The target is a DUF4240 domain-containing protein from Caulobacteraceae.

Target sequence: MSDAVFWAIVDRSAARADDPDAQLEALRTELEALDAESVAGFIRAFEGQMDRAYSWELWGAGYVAYGGMSDDGFVYFRRWLISRGRADFERLLASPDDLPLLVPTDAEGLEFEEFAYVAVDLWSEKTGDQDPPFGLAADGLGTEPRGRPFQEDPAALAQRYPKTWARFGERPLG

Starting nanobody (VHH), numbered sequentially rather than by an antibody scheme: QVQLQESGGGLVQAGGSLRLSCAASGNFFRYSIMGWYRQAPGKEREFVAAIYGQFITKYADSVKGRFTISRDNAKNTVYLQMNSLKPEDTAVYYCASRRTRYWGQGTQVTVSS

Structure prediction before any mutation:
């Protein structure tokens, strides 16, 4: 599945980003119309975008916003970012400190664990295979994130992520 | 308001089986992560199992291979099949949706040795 087709599907679901359950339903509706091979293609494209977002710079922005972010938290954060659509995804990859500009004022969290499950559950339904060959929670397939690790002390975080720190540093979501 | 109602608890001998049910109301149930949690006296509530859709399941290590979570979307019901029960499984079992703040009354499971 091409990136253009992948993002067209995700972007249509993002019309319902105001309601996570409605967005999950919209994504499922898009994928139900596809055959199992095309759903597998979507899952592979999703995994590719997760890998593109696997960087220390992006993790650090999420870390500031949450007041800490575990390995699992970073997986769910990247799924959330994909769910926002192509424009937000590409913007944050290019400029991780733009995160506060993408987060709604009433946001309660930046994690969307279920967003990756829709396609895999549907693939299992279409094929009858309950042991899918896809990595849902695996980070980088055992590799380190790209870039340079961030320092965890508040002064270093505020210096590296000044916009994110200004909104979340003393009032994190997590 | 979403309501969750647990049932199927009881007294059972070690090695026995029980099947818990959780009836859910509301249209969003089919796309929510549904889970089972348990609380033994004097302990914190702990995760047991979760399901998304029909095929995405997770289990606490202490119950893997003995417990099976499943759901019936037509009945808006989630099940926990508990096999090879042990005295340490004794607890009140609660059903929850990931997005709800409500825990039901729970259902008591007591496993005698």
């Amino acid at each position: 599945m091409s990136d253009a087709v992948f993002w067209a599907i995700v972007d249509r679901s993002a019309a319902r980003a105001d309601d996570p359950d409605a967005q999950l339903e919209a994504l499922r509706t898009e994928l139900e119309a596809l055959d199992a091979e095309s759903v597998a293609g979507f899952i592979r494209a999703f995994e590719g975008q997760m890998d593109r977002a696997y960087s220390w710079e992006l993790w650090g922005a999420g870390y500031v916003a949450y007041g800490g972010m575990s390995d699992d938290g970073f997986v769910y954060f990247r799924r959330w970012l994909i769910s926002r659509g192509r424009a937000d995804f590409e913007r944050l990859l290019a400029s991780p400190d733009d995160l506060p500009l993408l987060v709604p004022t009433d946001a309660e969290g930046l994690e969307f664990e279920e967003f990756a499950y829709v396609a895999v559950d549907l693939w299992s339904e279409k094929t009858g295979d309950q042991d899918p060959p896809f990595g849902l929670a695996a980070d980088g397939l055992g590799t380190e994130p790209r870039g340079r690790p961030f320092q965890e002390d508040p002064a270093a975080l505020a210096q590296r992520y000044p916009k994110t720190w200004a909104r979340f540093g003393e009032r994190p979501l997590g | 308001q979403v309501q969750l109602q647990e049932s199927g608890g009881g007294l059972v001998q070690a090695g026995g089986s029980l099947r818990l049910s959780c009836a859910a109301s509301g249209n969003f149930f089919r796309y929510s992560i549904m889970g089972w949690y348990r609380q033994a006296p004097g302990k914190e509530r702990e995760f047991v199992a979760a399901i998304y859709g029909q095929f995405i399941t997770k289990y606490a290590d202490s119950v893997k291979g003995r417990f099976t979570i499943s759901r019936d979307n037509a009945k808006n019901t989630v099940y926990l099949q508990m096999n090879s029960l042990k005295p340490e499984d004794t607890a009140v079992y609660y059903c929850a949706s990931r997005r709800t703040r409500y825990w039901g009354q729970g259902t008591q499971v007591t496993v005698s040795s």

All structures and binding outcomes here are computed predictions, and none is a laboratory measurement.

The first mutant swaps Y to N at position 52 and I to V at position 56, both in CDR2, and underperforms the starting design by a wide margin in silico. Binder Y52 originally lies against target E114, Y117, V118 and D121, while binder I56 covers target Y117, V120 and D121. The mutant has no reliable predicted pose. Replacing a broad ring with a small amide plausibly costs more than trimming one carbon, but the swaps are not separated. The start remains the working design.

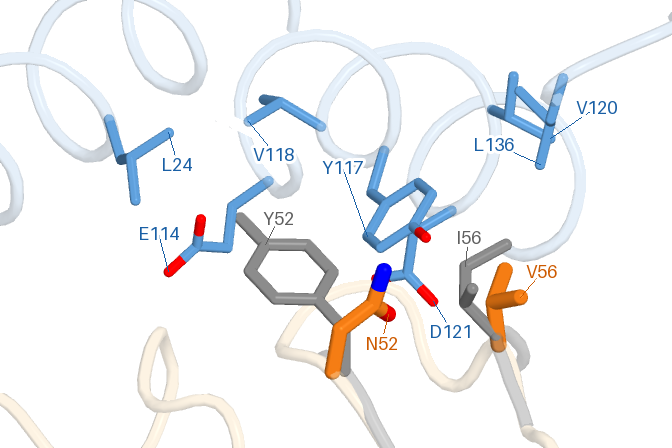
Y to N at 52 and I to V at 56, overlaid on the earlier pose near target Y117, V118 and D121, with old side chains gray, new ones orange and target residues blue. The close-ups each come from a single predicted structure, whose polar contacts are dashed; a bond that most other predictions lack is treated as absent in the text.

Swapping F to L at position 28 in CDR1 and I to G at position 56 also underperforms heavily in silico. Binder F28 rests on target D21 in the working design, whereas the mutant cannot be placed with confidence. Glycine leaves no side chain to cover target Y117 and V120 and may loosen the loop, though the lost ring at 28 could contribute too.

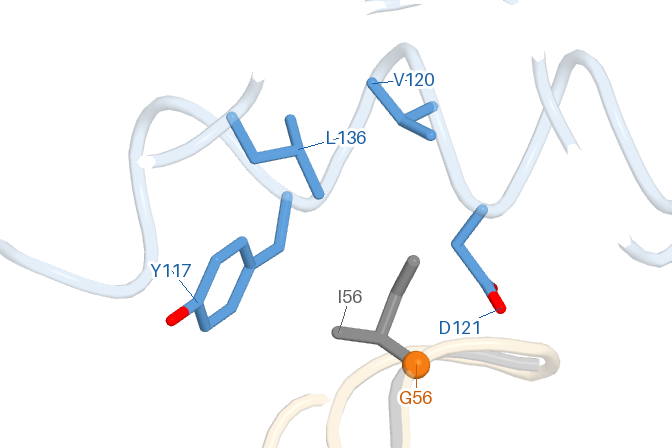
I to G at 56, overlaid on the earlier pose beside target Y117, V120 and D121.

With I to V at position 33 in CDR1 and I to E at position 56, the nanobody greatly underperforms in silico. Binder I33 normally touches target E114 and Y117, and valine offers less reach. Glutamate at 56 would bring a negative charge to a largely nonpolar patch beside the acidic target D121. That is a likely liability, although no dependable pose emerges to show it.

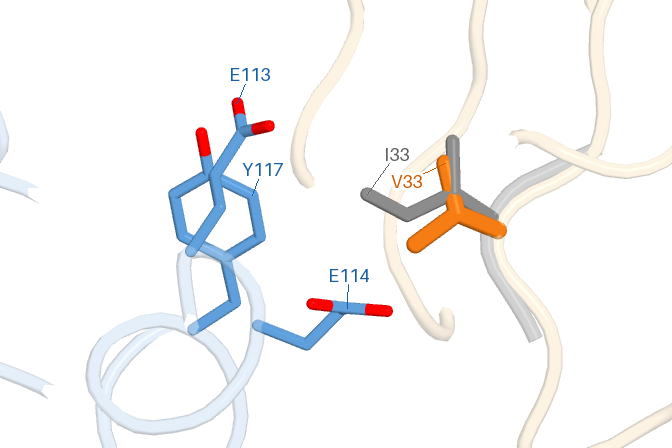
I to V at 33, overlaid on the earlier pose near target E113, E114 and Y117.

The pairing of Y to S at position 31 in CDR1 with I to N at position 56 underperforms severely in silico. In the working design, binder Y31 leans on target E25 and R28. Both swaps put a smaller polar group where a bulky side chain packs, potentially weakening two loops at once. The mutant's placement is uncertain, and neither swap is kept.

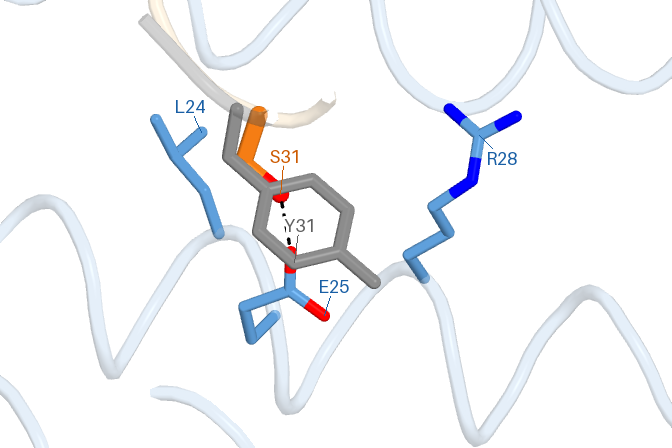
Y to S at 31, with target L24, E25 and R28.

A mutant carrying F to T at position 29 and Y to F at position 52 outperforms the start in silico and becomes the working design. Binder F29 has no consistent contact, but T29 reaches target D21. Binder F52 retains all of tyrosine's partners, target E114, Y117, V118 and D121, so that packing does not appear to need the hydroxyl. In CDR1, binder R30 now meets target R28, and binder Y31 adds target L24. The gain may come from a better seated CDR1, a less polar ring at 52, or both.

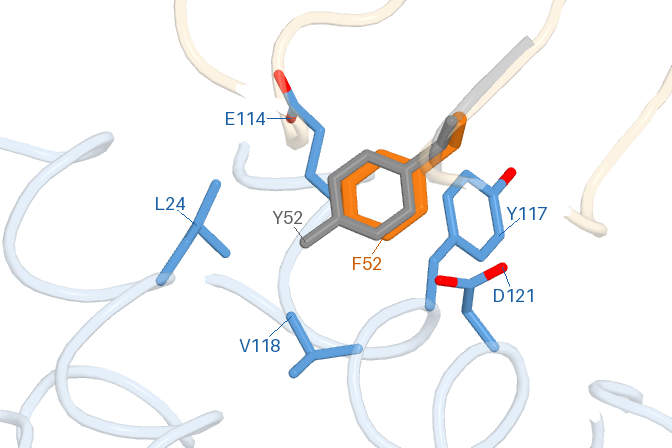
Y to F at 52, among target L24, E114, Y117, V118 and D121.

Q to N at position 54, combined with I to S at position 56, underperforms the new working design by far in silico. Binder Q54 makes a backbone hydrogen bond to target D121, which asparagine could in principle preserve. Serine, however, supplies little of the nonpolar surface that isoleucine presents to target Y117 and V120. Suspicion therefore falls more on 56, with no trustworthy pose to confirm it.

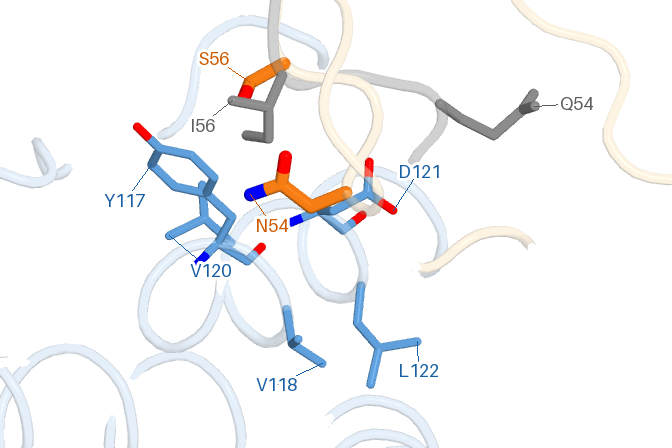
Q to N at 54 and I to S at 56, overlaid on the earlier pose near target Y117, V120 and D121.

Changing I to L at position 33 and I to V at position 56 gives a mutant that outperforms the working design in silico, and both swaps are carried forward. Binder I33 at this stage touches target E113 and E114, and leucine, which branches farther from the backbone, adds target Y117. Binder V56 keeps isoleucine's contacts with target Y117, V120 and D121. Valine is thus compatible with this patch, which points toward asparagine at 52 as the trouble in the first mutant, although the surrounding sequence differs.

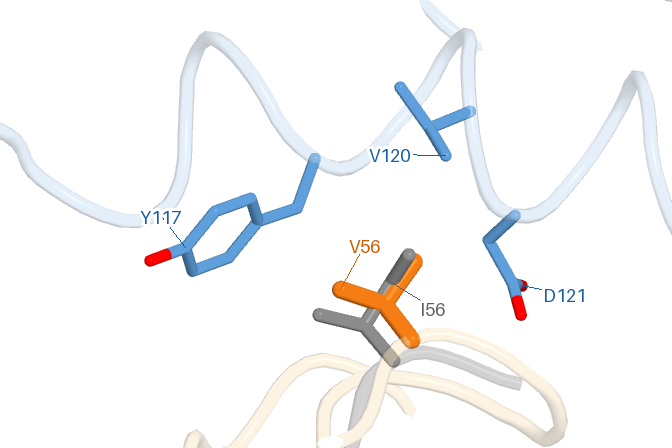
I to V at 56, against target Y117, V120 and D121.

In silico, T to I at position 57 together with K to E at position 58 outperforms the working design and replaces it. Neither residue at 57 holds a steady contact. Binder K58 forms a salt bridge with target E113 and a hydrogen bond to target Y117, while E58 gives up both and sits near the like charge of E113. Elsewhere, binder Y31 gains packing on target V118. The local contacts do not explain the improvement, and it should not be read as a preference for acid at 58.

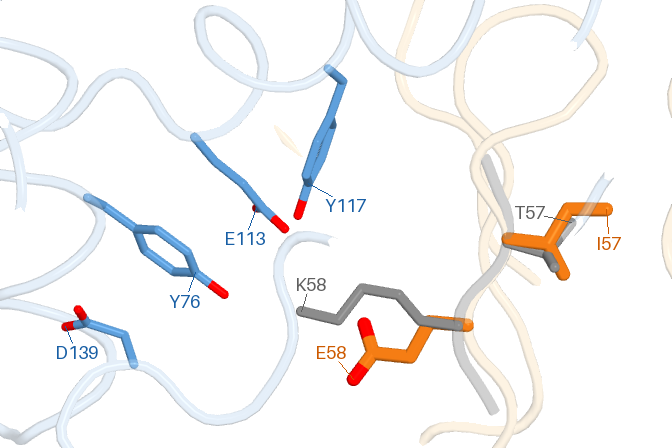
T to I at 57 and K to E at 58, with target Y76, E113, Y117 and D139.

The mutant with F to V at position 52 and R to Q at position 98 in CDR3 underperforms sharply in silico. Binder V52 keeps target Y117 and picks up L136, but loses E114, V118 and D121. Binder Q98 still touches target E113 without arginine's salt bridge. The whole pose shifts: binder Y31 leaves target E25 and R28 for E114 and Y117, binder L33 loses target E114, and binder T29 meets target L24. The ring, the charge or both probably help hold the nanobody in register, and the working design retains them.

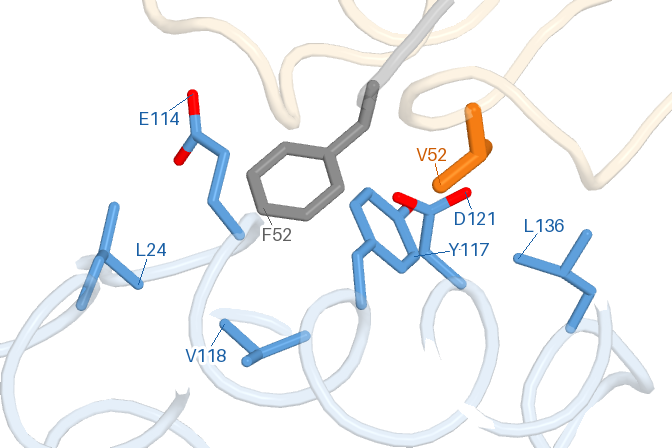
F to V at 52, with target E114, Y117, V118, D121 and L136.

Returning F to Y at position 52 while swapping Q to R at position 54 underperforms in silico. Binder Y52 has the same partners as phenylalanine, and binder R54 keeps the backbone hydrogen bond to target D121 without adding a salt bridge. Binder F55 gains packing on D121, but binder R30 loses target R28 and binder Y31 loses target L24. Those CDR1 contacts first appear in the mutant that introduces F52, hinting that the hydroxyl affects how the neighboring loop sits. Neither mutant isolates that effect.

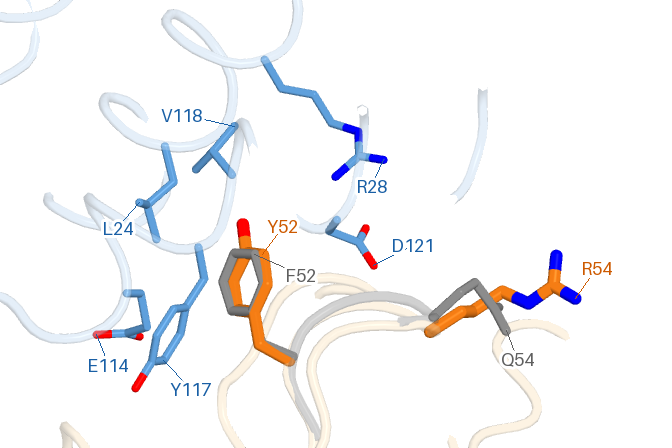
F to Y at 52 and Q to R at 54, near target E114, Y117, V118 and D121.

G to A at position 53 plus F to Y at position 55 likewise underperforms in silico. Binder residue 53 only grazes target D121 in either form. Binder F55 lies across target S124, E125 and Q130, whereas Y55 moves to Y117, V120 and D121, keeping its backbone hydrogen bond to D121. Binder V56 loses target Y117 as binder I57 gains it. Binder Y31 trades a hydrogen bond with target R28 for one with E25 and loses V118. Either the added methyl or the hydroxyl may push CDR2 into this less favorable arrangement.

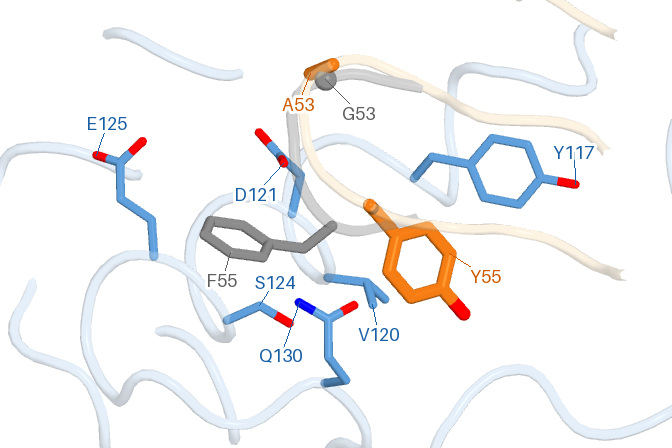
G to A at 53 and F to Y at 55, with target Y117, V120, D121, S124, E125 and Q130.

When the swaps are F to M at position 52 and F to V at position 55, the result underperforms by a large margin in silico. Binder M52 holds target E114, Y117 and V118 but not D121. Binder V55 touches target V120 and D121, abandoning S124, E125, Q130 and the backbone hydrogen bond. Binder V56 loses target Y117 and V120, binder I57 picks up Y117, and binder R30 moves its salt bridge from target E25 to E125. Both replacements are hydrophobic, which suggests that size and shape matter at one or both sites.

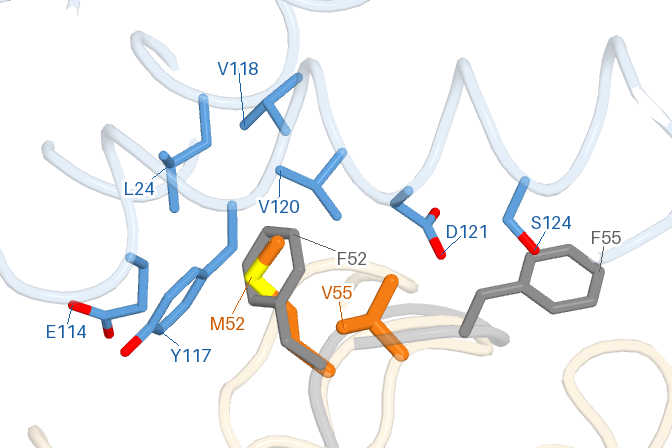
F to M at 52 and F to V at 55, near target Y117, V118, V120, D121 and S124.

Combining L to R at position 33 with F to V at position 55 underperforms drastically in silico. Arginine might seem suited to target E113 and E114, but binder L33 also packs on target Y117, where a long charged side chain may fit poorly. Valine again removes the ring that reaches target S124, E125 and Q130. No convincing pose is predicted, and the cost cannot be divided between the swaps.

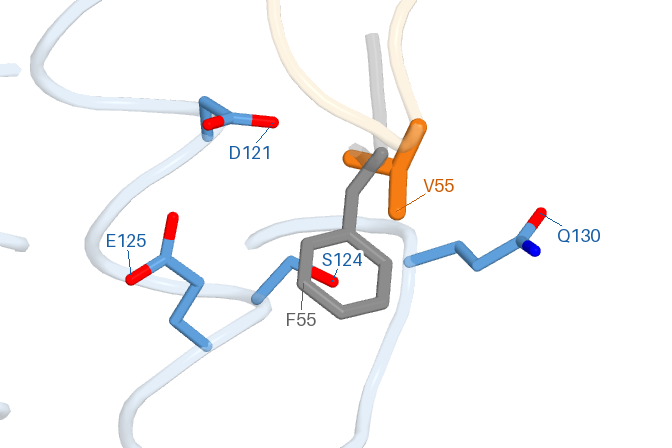
F to V at 55, beside target D121, S124, E125 and Q130.

A mutant with F to Y at position 52 and V to F at position 56 strongly underperforms in silico. Binder Y52 again preserves the ring's contacts. Binder F56 keeps target Y117 and V120, reaches L136, and meets D121 through a backbone hydrogen bond in place of packing. Binder Y31 loses target V118 and switches its hydrogen bond from target R28 to E25. The deficit exceeds that of the earlier return to tyrosine, so extra bulk at 56 may disturb the fit despite the new contacts.

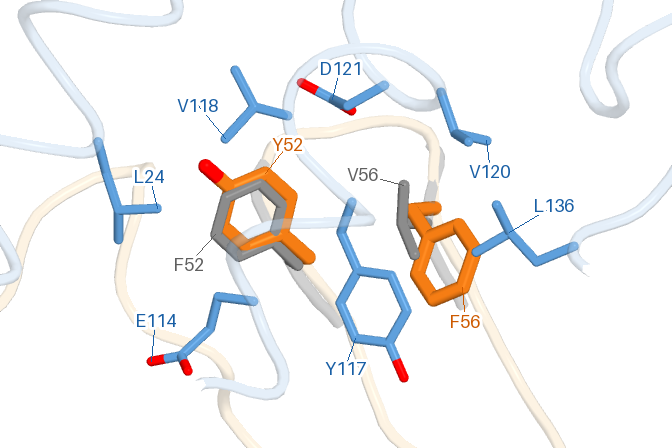
F to Y at 52 and V to F at 56, with target Y117, V118, V120, D121 and L136.

The swaps Y to Q at position 31 and V to R at position 56 together underperform by a long way in silico. Binder Y31 spans target L24, E25, R28 and V118 and hydrogen bonds to R28, and glutamine is unlikely to match that coverage. Arginine at 56 could complement target D121 but would put bulk and charge against target Y117 and V120. The mutant's orientation is unresolved, so both explanations are inferences.

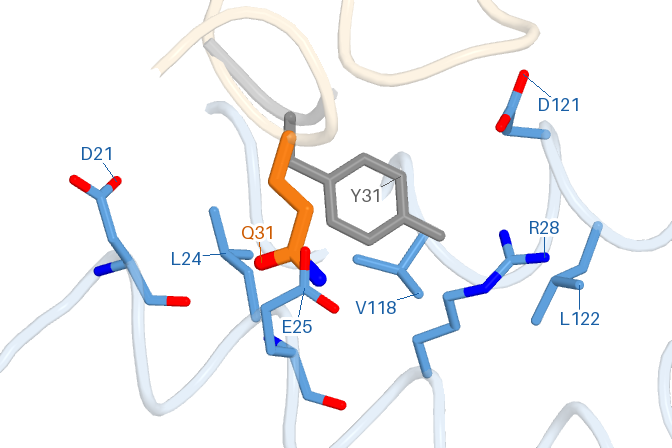
Y to Q at 31, overlaid on the earlier pose near target L24, E25, R28 and V118.

With F to G at position 52 and R to T at position 98, the nanobody underperforms very substantially in silico. Glycine removes the ring that covers target E114, Y117, V118 and D121, and threonine cannot form binder R98's salt bridge with target E113. No credible pose remains. As with the earlier swaps at this pair of positions, the packing and charge losses cannot be told apart.

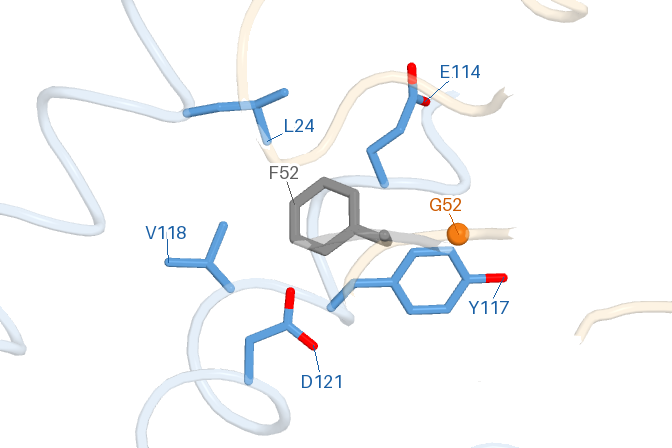
F to G at 52, with target L24, E114, Y117, V118 and D121.

The best design overall is the eighth mutant, which far outperforms the start in silico and has a confidently predicted interface. It carries F to T at 29, I to L at 33, Y to F at 52, I to V at 56, T to I at 57 and K to E at 58.

Final sequence: QVQLQESGGGLVQAGGSLRLSCAASGNFTRYSLMGWYRQAPGKEREFVAAIFGQFVIEYADSVKGRFTISRDNAKNTVYLQMNSLKPEDTAVYYCASRRTRYWGQGTQVTVSS

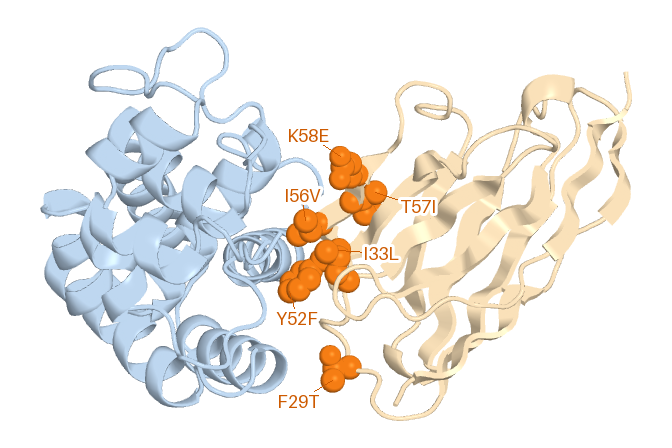
The whole final complex, with the target pale blue, the binder pale orange and side chains that differ from the start as orange spheres.

Every mutant changes two positions, so preferences for single residues remain inferences. The predictions favor nonpolar packing along the target helix from E113 to E125. Binder position 52 does best with phenylalanine over target E114, Y117, V118 and D121, and position 56 with a compact branched side chain, valine or isoleucine, over target Y117 and V120. Leucine suits binder position 33, and phenylalanine at 55 extends coverage to target S124, E125 and Q130. The backbones of binder residues 54 and 55 hydrogen bond to target D121, with glycine retained at 53.

Around that core, the predictions favor tyrosine at binder position 31, spanning target L24, E25, R28 and V118. Arginines answer the acidic rim: binder R30 pairs with target E25, R98 with target E113, and R99 with target D21 and E114. The salt bridge from binder position 58 appears dispensable. The changes to avoid, judging by these predictions, are removing the ring at binder position 31, 52 or 55, dropping the charge at 98, placing arginine at 33, and giving 56 glycine or a polar, charged or aromatic side chain.